Client: The target is a DUF6876 domain-containing protein.

Target sequence: MDNMLETAQFTGSQTFTRIGFNKSIMSEGVLYVAEKMKAFWLVQDVDLYVRELAKEGKNVNFIVCHVTPDGEGATMTFEDGNDEVLKTVNVSYTDFDFSRIKGEKLTVWVQPNEFGAYTIFLPSEY

Starting nanobody, numbered sequentially along the chain: QVQLQESGGGLVQPGGSLRLSCSASGSGFKFIVMGWYRQALGKQRELVANINRIGFIYYIDSVKGRFTISRDNAKNMVYLQMNSLKPEDTAVYFCNAVAARRDDLDKPRYYWGQGTQVTVSS

Folding the sequences together gives this model.
């Protein structure tokens, strides 16, 4: 109980944080998860795979990414707003502690930003 | 459920202006992104512009500087002001929303209006 991440408290974002060296950014809620879970790699991977989908000609105007435990690793699914899975990525190992996330599923939303890159949000922040 | 209703299409000369409006309704839904797509004859539907609840805006390059999207969150309205219209802007324009039930934010979905014809010709 004490170890649970309180993501529902993030109901909006006033500031945004750069992801790596490009112009993609993450919300306050995504930063909180990344810091608490030592999971900046996950945020960077979300950005990477959305860019790959765009390169493949897929519609990336709004993407839902679900991250769920899968053995010693995780499965990342990238879906559009029509309930179609556009990409499934298997992470063979992670120490991401899914027991700290309600429902053992992390969900983030991704949309293009004005800088030709992406913004990553928690669902609660919209 | 979710309903989108557009208005404002029509016939206009090159260089002219039109303003599209769309109202969204849906009790118990959160309207995450609202925007406009267009589909020219024989082409795939393409994004034109969108805007999220906190005012982040995206335009495709071909309309930047000519089109302005805006949103009234209290009324769930989205507007597209189209200036300096060109024949290549001729298309059916569709209002779009990405919306999810407030009790199930893991499942956002696209919702579409019926479309309104915009024709730019001399």
């Amino acid at each position: 109980m004490d170890n649970m991440l309180e993501t529902a408290q993030f109901t909006g974002s006033q500031t945004f944080t750069r992801i790596g060296f490009n112009k993609s950014i993450m919300s306050e809620g995504v930063l909180y998860v990344a810091e608490k879970m030592k999971a900046f790699w996950l945020v960077q991977d979300v950005d990477l795979y959305v860019r790959e989908l765009a390169k493949e000609g897929k519609n990336v105007n709004f993407i839902v990414c679900h991250v769920t435990p899968d053995g010693e690793g995780a499965t990342m699914t990238f879906e559009d707003g029509n309930d179609e899975v556009l990409k499934t990525v298997n992470v063979s190992y992670t120490d991401f502690d899914f027991s700290r996330i309600k429902g053992e599923k992390l969900t983030v939303w991704v949309q293009p930003n004005e800088f030709g890159a992406y913004t990553i949000f928690l669902p609660s922040e919209y | 459920q979710v309903q989108l209703q557009e208005s404002g299409g029509g016939l206009v000369q090159p260089g002219g202006s039109l303003r599209l409006s769309c109202s969204a309704s849906g009790s118990g839904f959160k309207f995450i992104v609202m925007g406009w797509y267009r589909q020219a004859l024989g082409k795939q539907r393409e994004l034109v512009a969108n805007i999220n609840r906190i005012g982040f805006i995206y335009y495709i390059d071909s309309v930047k500087g000519r089109f302005t999207i805006s949103r009234d969150n209290a009324k769930n309205m989205v507007y597209l002001q189209m200036n300096s219209l060109k024949p290549e802007d001729t298309a059916v324009y569709f209002c779009n929303a990405v919306a999810a039930r407030r009790d199930d934010l893991d499942k956002p979905r696209y919702y579409w209006g019926q479309g309104t014809q915009v024709t730019v010709s001399s």

Consultant: Every structure and binding effect discussed here is predicted by computation, not measured.

Client: What happens with the nanobody's Val33 to Thr in CDR1 and Lys107 to Arg in CDR3?

Consultant: The mutant ranks lower than the start and has no reliable modelled pose. Val33 packs against target Phe62, while Lys107 has no stable partner. A hydroxyl may suit that aromatic surface poorly, but neither substitution can be singled out.

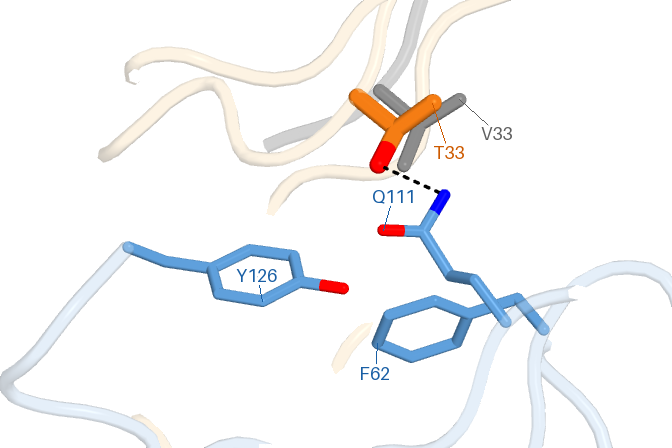
Val33 to Thr near target Phe62, Gln111 and Tyr126, with the old side chain gray, the new orange and target residues blue. Here and below, any dashes link polar atoms that lie close in one sampled model; the text goes by what most predictions agree on, which may be fewer bonds.

Client: And Tyr58 to Ser in CDR2, with Pro108 to Ile in CDR3?

Consultant: The calculation disfavors them, again without a trustworthy pose. Tyr58 lies against target Pro112 and Asn113, and Pro108 against target Phe62 and Val64. Losing the aromatic ring or proline's rigidity could be responsible.

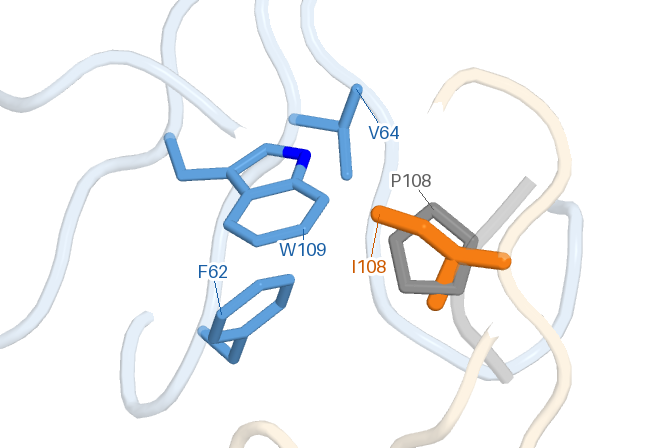
Pro108 to Ile near target Phe62, Val64 and Trp109.

Client: What about Ile32 to Val and Val33 to Leu in CDR1?

Consultant: This pair outperforms the start in silico and becomes the working design. Position 32 still meets target Phe62, Trp109 and Tyr126, position 33 still meets Phe62, and binder Tyr110 gains target Asn82. The rearranged hydrophobic bulk may fit the aromatic patch better.

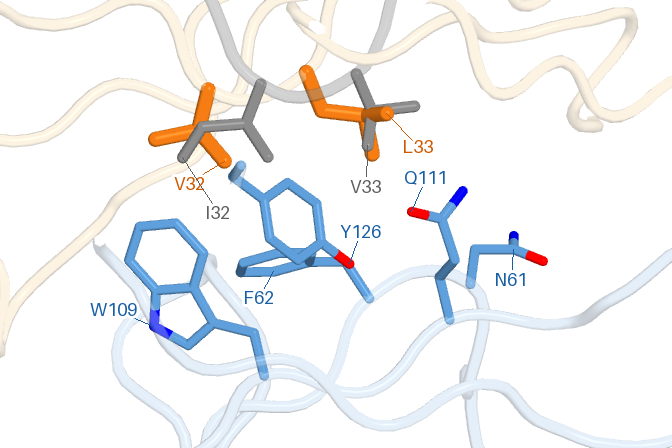
Ile32 to Val and Val33 to Leu near target Phe62, Trp109 and Tyr126.

Client: Arg53 to Thr and Phe56 to Tyr, both in CDR2?

Consultant: The mutant ranks higher, so both are kept. Like arginine, Thr53 packs against target Tyr126, but it adds a hydrogen bond to that residue's backbone. Tyr56 retains the contacts with target Phe16 and Phe121. The new bond may help, although binder Lys30 loses one to the backbone of target Pro123.

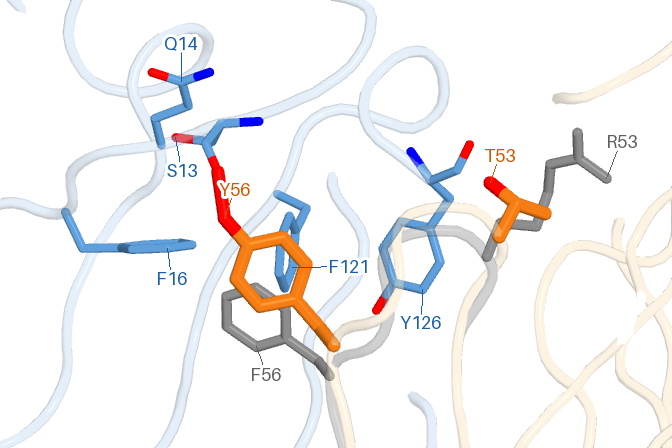
Arg53 to Thr and Phe56 to Tyr near target Phe16, Phe121 and Tyr126.

Client: How do Tyr59 to His in CDR2 and Tyr110 to Trp in CDR3 fare?

Consultant: They are predicted to stabilize the complex and join the working design. Position 59, previously unengaged, makes a backbone hydrogen bond to target Glu114. Trp110 keeps tyrosine's contacts with target Phe62, Gly81 and Asn82 and extends to Asn59 and Asp80. Either gain might offset binder Leu33 leaving Phe62.

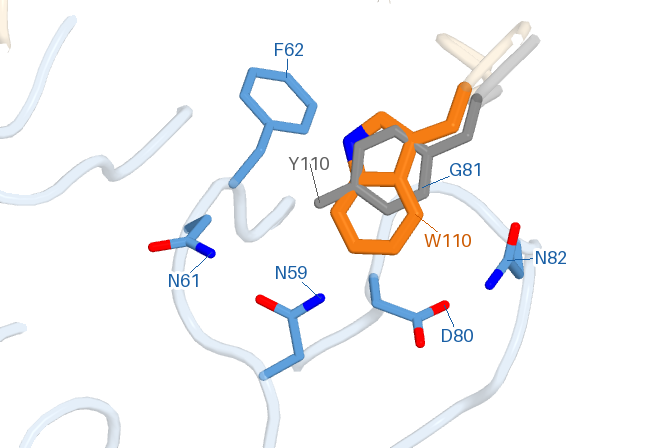
Tyr110 to Trp near target Asn59, Phe62, Asp80, Gly81 and Asn82.

Client: Suppose Val32 goes back to Ile and Thr53 back to Arg.

Consultant: That underperforms badly in silico. Ile32 adds target Phe62 to valine's partners, and Arg53 holds target Tyr126 much as threonine does. Elsewhere, binder Asn50 loses its hydrogen bond to target Gln111, and Tyr56 its packing against target Thr119. The larger side chains may displace CDR2, since their own contacts don't explain the drop.

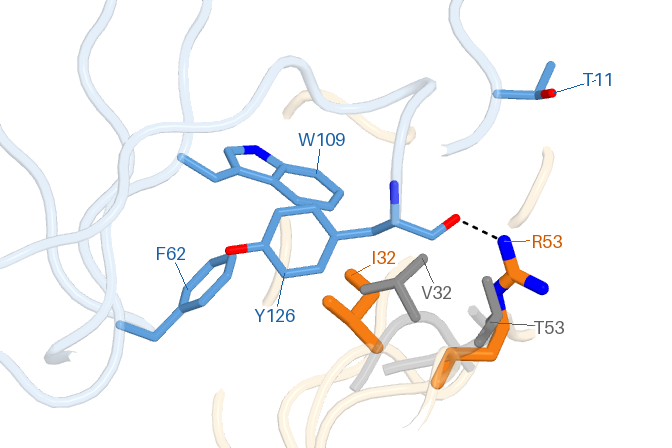
Val32 to Ile and Thr53 to Arg near target Phe62, Trp109 and Tyr126.

Client: Tyr58 to His, together with Val98 to Phe in CDR3?

Consultant: This mutant ranks far lower, and its placement is uncertain. In the working design, Tyr58 covers target Pro112, Asn113 and Glu114, and Val98 touches target Phe62. Histidine may cover too little, or phenylalanine may crowd the interface.

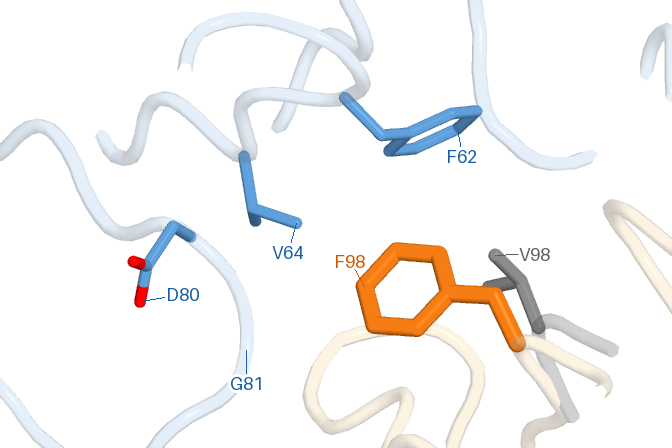
Val98 to Phe near target Phe62, Val64, Asp80 and Gly81.

Client: What comes of Tyr56 to Phe and His59 to Tyr?

Consultant: The calculation strongly disfavors them. In the working design, Tyr56 now also touches target Gln111 and Thr119, hydrogen bonding to the latter. Phenylalanine, lacking the hydroxyl, keeps only Phe16 and Phe121. Tyr59 loses target Glu114, and binder Asn50 and Thr53 lose hydrogen bonds too, so the cause is not isolated.

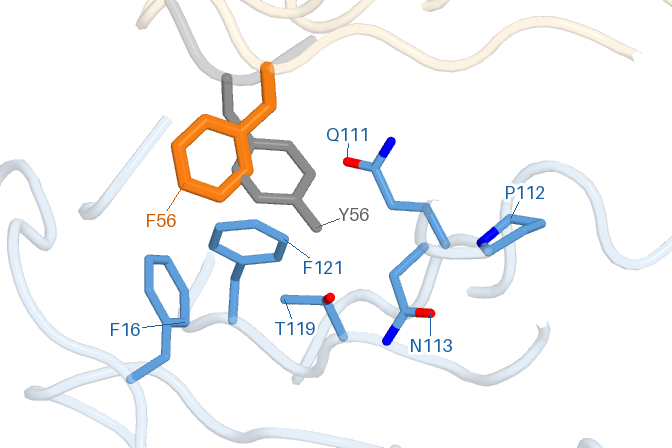
Tyr56 to Phe near target Phe16, Gln111, Thr119 and Phe121.

Client: And Tyr56 to Val with its neighbor Ile57 to Leu?

Consultant: The pair ranks lower. Val56 still meets target Phe16 and Phe121 but gives up Gln111 and Thr119. Leu57 rests against target Glu114, which isoleucine only grazes. That extra packing apparently cannot make up for the lost contacts.

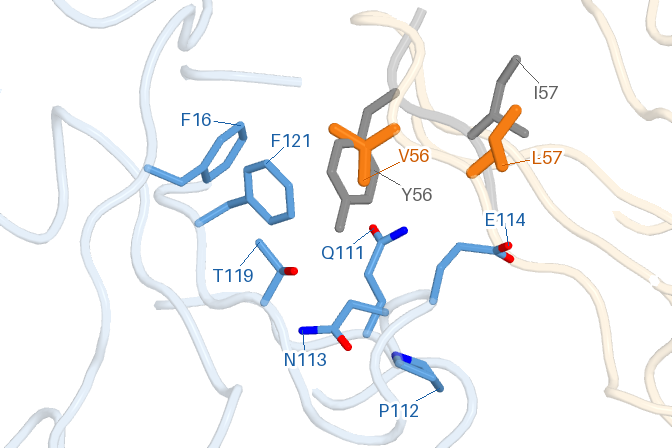
Tyr56 to Val and Ile57 to Leu near target Phe16, Glu114, Thr119 and Phe121.

Client: What about Lys30 to Asn in CDR1, plus Tyr58 to Leu?

Consultant: They are predicted to destabilize the complex. Position 30 loses only a glancing contact with target Tyr126, whereas Leu58 keeps target Pro112 but loses Asn113 and Glu114. Tyrosine's broad ring probably spans that stretch better.

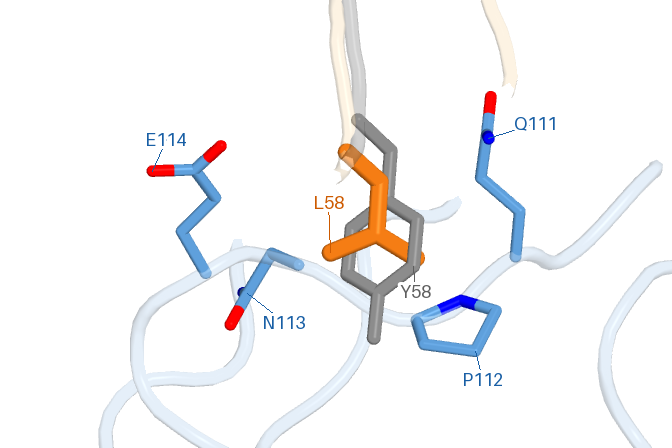
Tyr58 to Leu near target Pro112, Asn113 and Glu114.

Client: Tyr56 to Arg on its own?

Consultant: It underperforms by a wide margin in silico. Arginine forms a salt bridge with target Glu114 but abandons Phe16, Gln111, Thr119 and Phe121. A charge pair seems a poor exchange for a ring seated against aromatic residues.

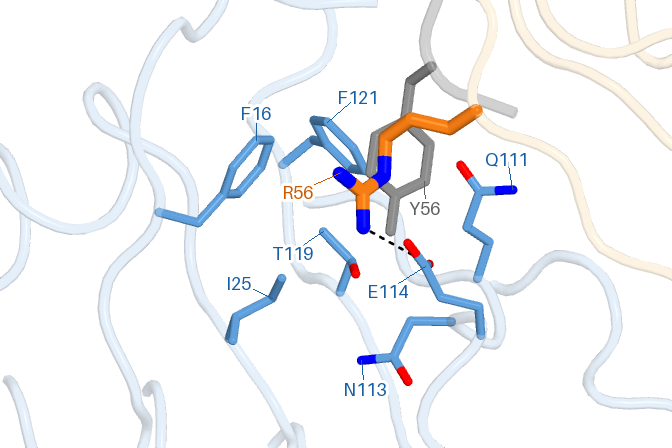
Tyr56 to Arg near target Phe16, Glu114, Thr119 and Phe121.

Client: How about Thr53 to Glu and Tyr56 to Ser?

Consultant: The mutant ranks much lower. Glu53 loses the hydrogen bond to target Tyr126 and hardly touches it, while Ser56 merely brushes target Gln111. Serine is probably too short to replace tyrosine, and glutamate may be repelled by the target's acidic C-terminal end.

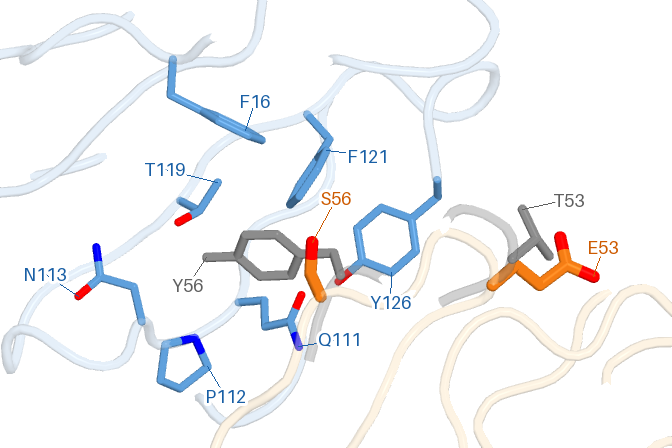
Thr53 to Glu and Tyr56 to Ser near target Phe16, Gln111, Phe121 and Tyr126.

Client: His59 to Tyr, this time with Lys107 to Arg?

Consultant: The ranking is essentially unchanged, and the working design stays. Tyr59 loses the bond to target Glu114, while Arg107 gains a salt bridge with target Asp83. These may cancel, or both may matter little, which would point to Phe56 in the earlier mutant with Tyr59.

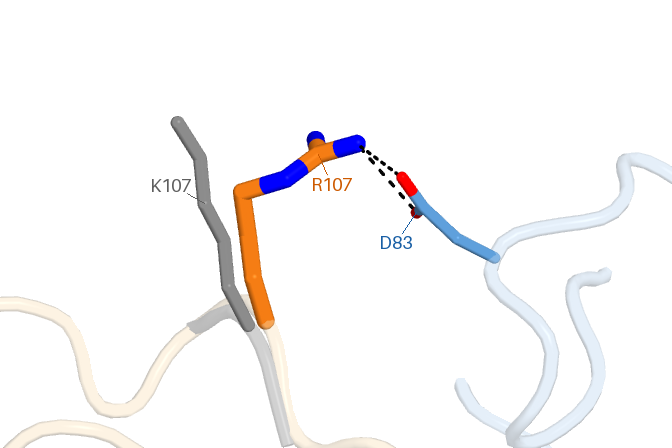
Lys107 to Arg near target Asp83.

Client: Tyr56 to Asn, along with Leu105 to Ser in CDR3?

Consultant: The calculation disfavors this heavily. Asn56 hydrogen bonds to target Thr119 and the Pro112 backbone and touches Phe121, but loses Phe16. Ser105, like leucine, only skims target Trp109 and Pro123. Hydrogen bonds seem unable to replace the ring at 56, though serine may share the blame.

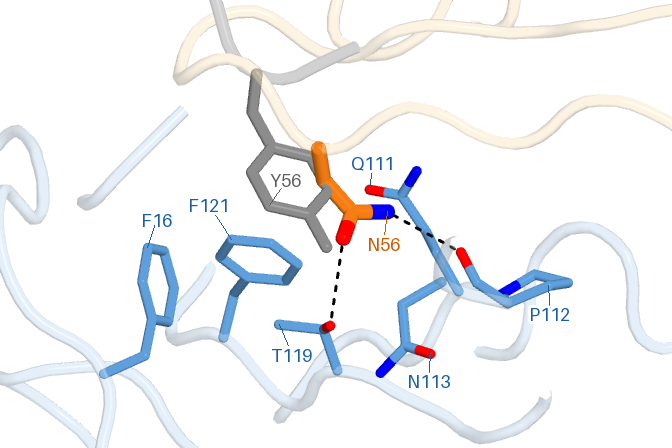
Tyr56 to Asn near target Phe16, Pro112, Thr119 and Phe121.

Client: What does Leu105 to Met do alone?

Consultant: It outperforms the working design in silico and is carried forward. Methionine barely reaches target Trp109 and no longer grazes Pro123, while binder Tyr56 loses target Gln111. The contacts don't explain this gain.

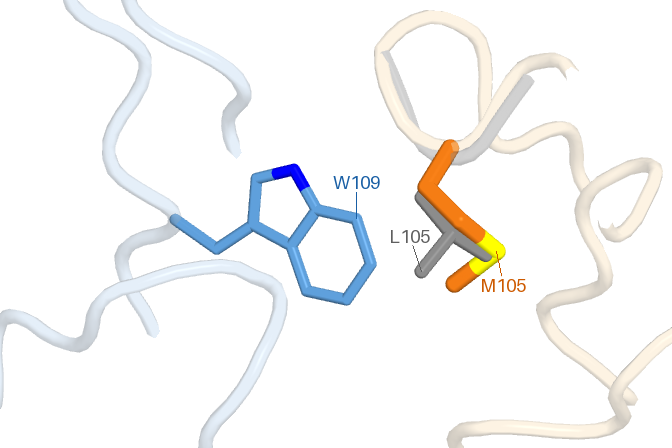
Leu105 to Met near target Trp109.

Client: And Ile54 to His in CDR2 with Pro108 to Leu?

Consultant: The calculation favors the pair, and both are adopted. His54 keeps isoleucine's contact with target Gly12, adds Thr11, and hydrogen bonds to the backbones of Thr11 and Glu125. Leu108 retains target Phe62 and Trp109, trading Val64 for Gly81. Binder Lys64 and Arg109 gain hydrogen bonds to target Glu114 and Gly81 respectively, while Trp110 leaves target Asn59 and Phe62. Either substitution could drive the improvement.

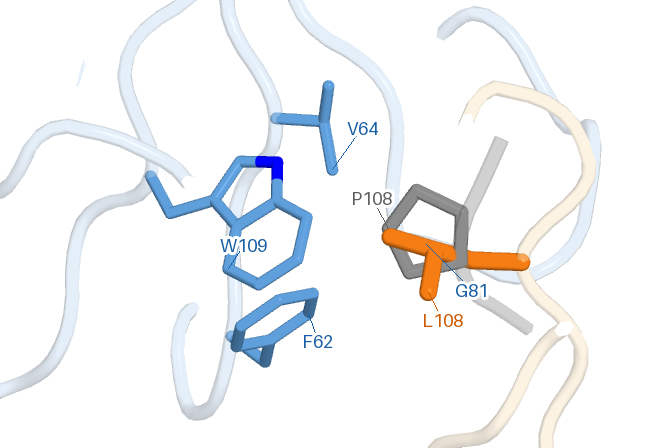
Pro108 to Leu near target Phe62, Val64, Gly81 and Trp109.

Client: What about His54 to Phe?

Consultant: It ranks about level, so histidine stays. Phenylalanine gives up both hydrogen bonds but packs against target Thr11, Gly12, Glu125 and Tyr126, while binder Lys64 loses target Glu114. Broader packing apparently substitutes for the polar contacts.

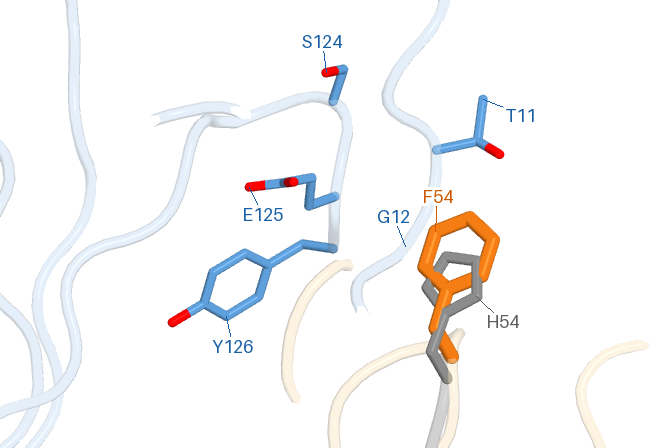
His54 to Phe near target Thr11, Gly12, Glu125 and Tyr126.

Client: Which design comes out best overall?

Consultant: The working design, carrying Val32, Leu33, Thr53, His54, Tyr56, His59, Met105, Leu108 and Trp110. It ranks far above the start, with a confidently predicted interface.

Final sequence: QVQLQESGGGLVQPGGSLRLSCSASGSGFKFVLMGWYRQALGKQRELVANINTHGYIYHIDSVKGRFTISRDNAKNMVYLQMNSLKPEDTAVYFCNAVAARRDDMDKLRWYWGQGTQVTVSS

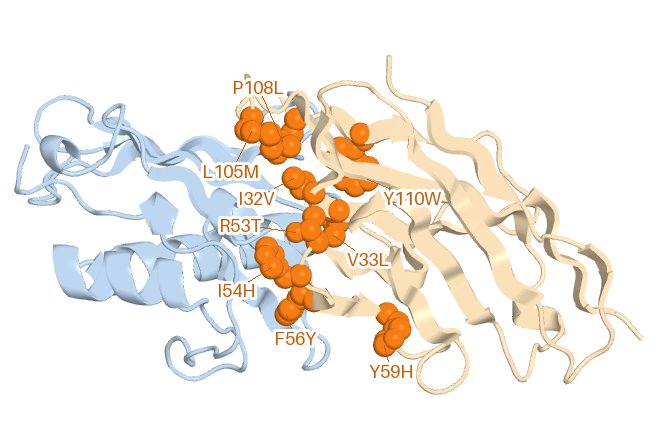
The final complex, target pale blue and binder pale orange, with side chains that differ from the start as orange spheres.

Client: So what does this target want from a binder?

Consultant: The predictions favor aliphatic side chains at binder positions 32, 33, 98 and 108, covering the aromatic patch of target Phe62, Trp109 and Tyr126. In CDR2, they favor Tyr56, with its ring against target Phe16 and Phe121 and a hydrogen bond to Thr119, and Tyr58 along target Pro112 to Glu114. Position 53 suits a small threonine bonded to target Tyr126, and position 54 takes either histidine or phenylalanine.

Around that core, the favored design sets His59 and Lys64 against target Glu114, Trp110 along target Asp80 to Asn82, and salt bridges from Asp106 and Arg109 to target Lys105 and Asp83. Met105 is preferred to leucine for unclear reasons.

The calculations argue against replacing Tyr56, even for a salt bridge. On the evidence of paired substitutions only, they also discourage smaller residues at 58, charged ones at 53 and a bulky ring at 98.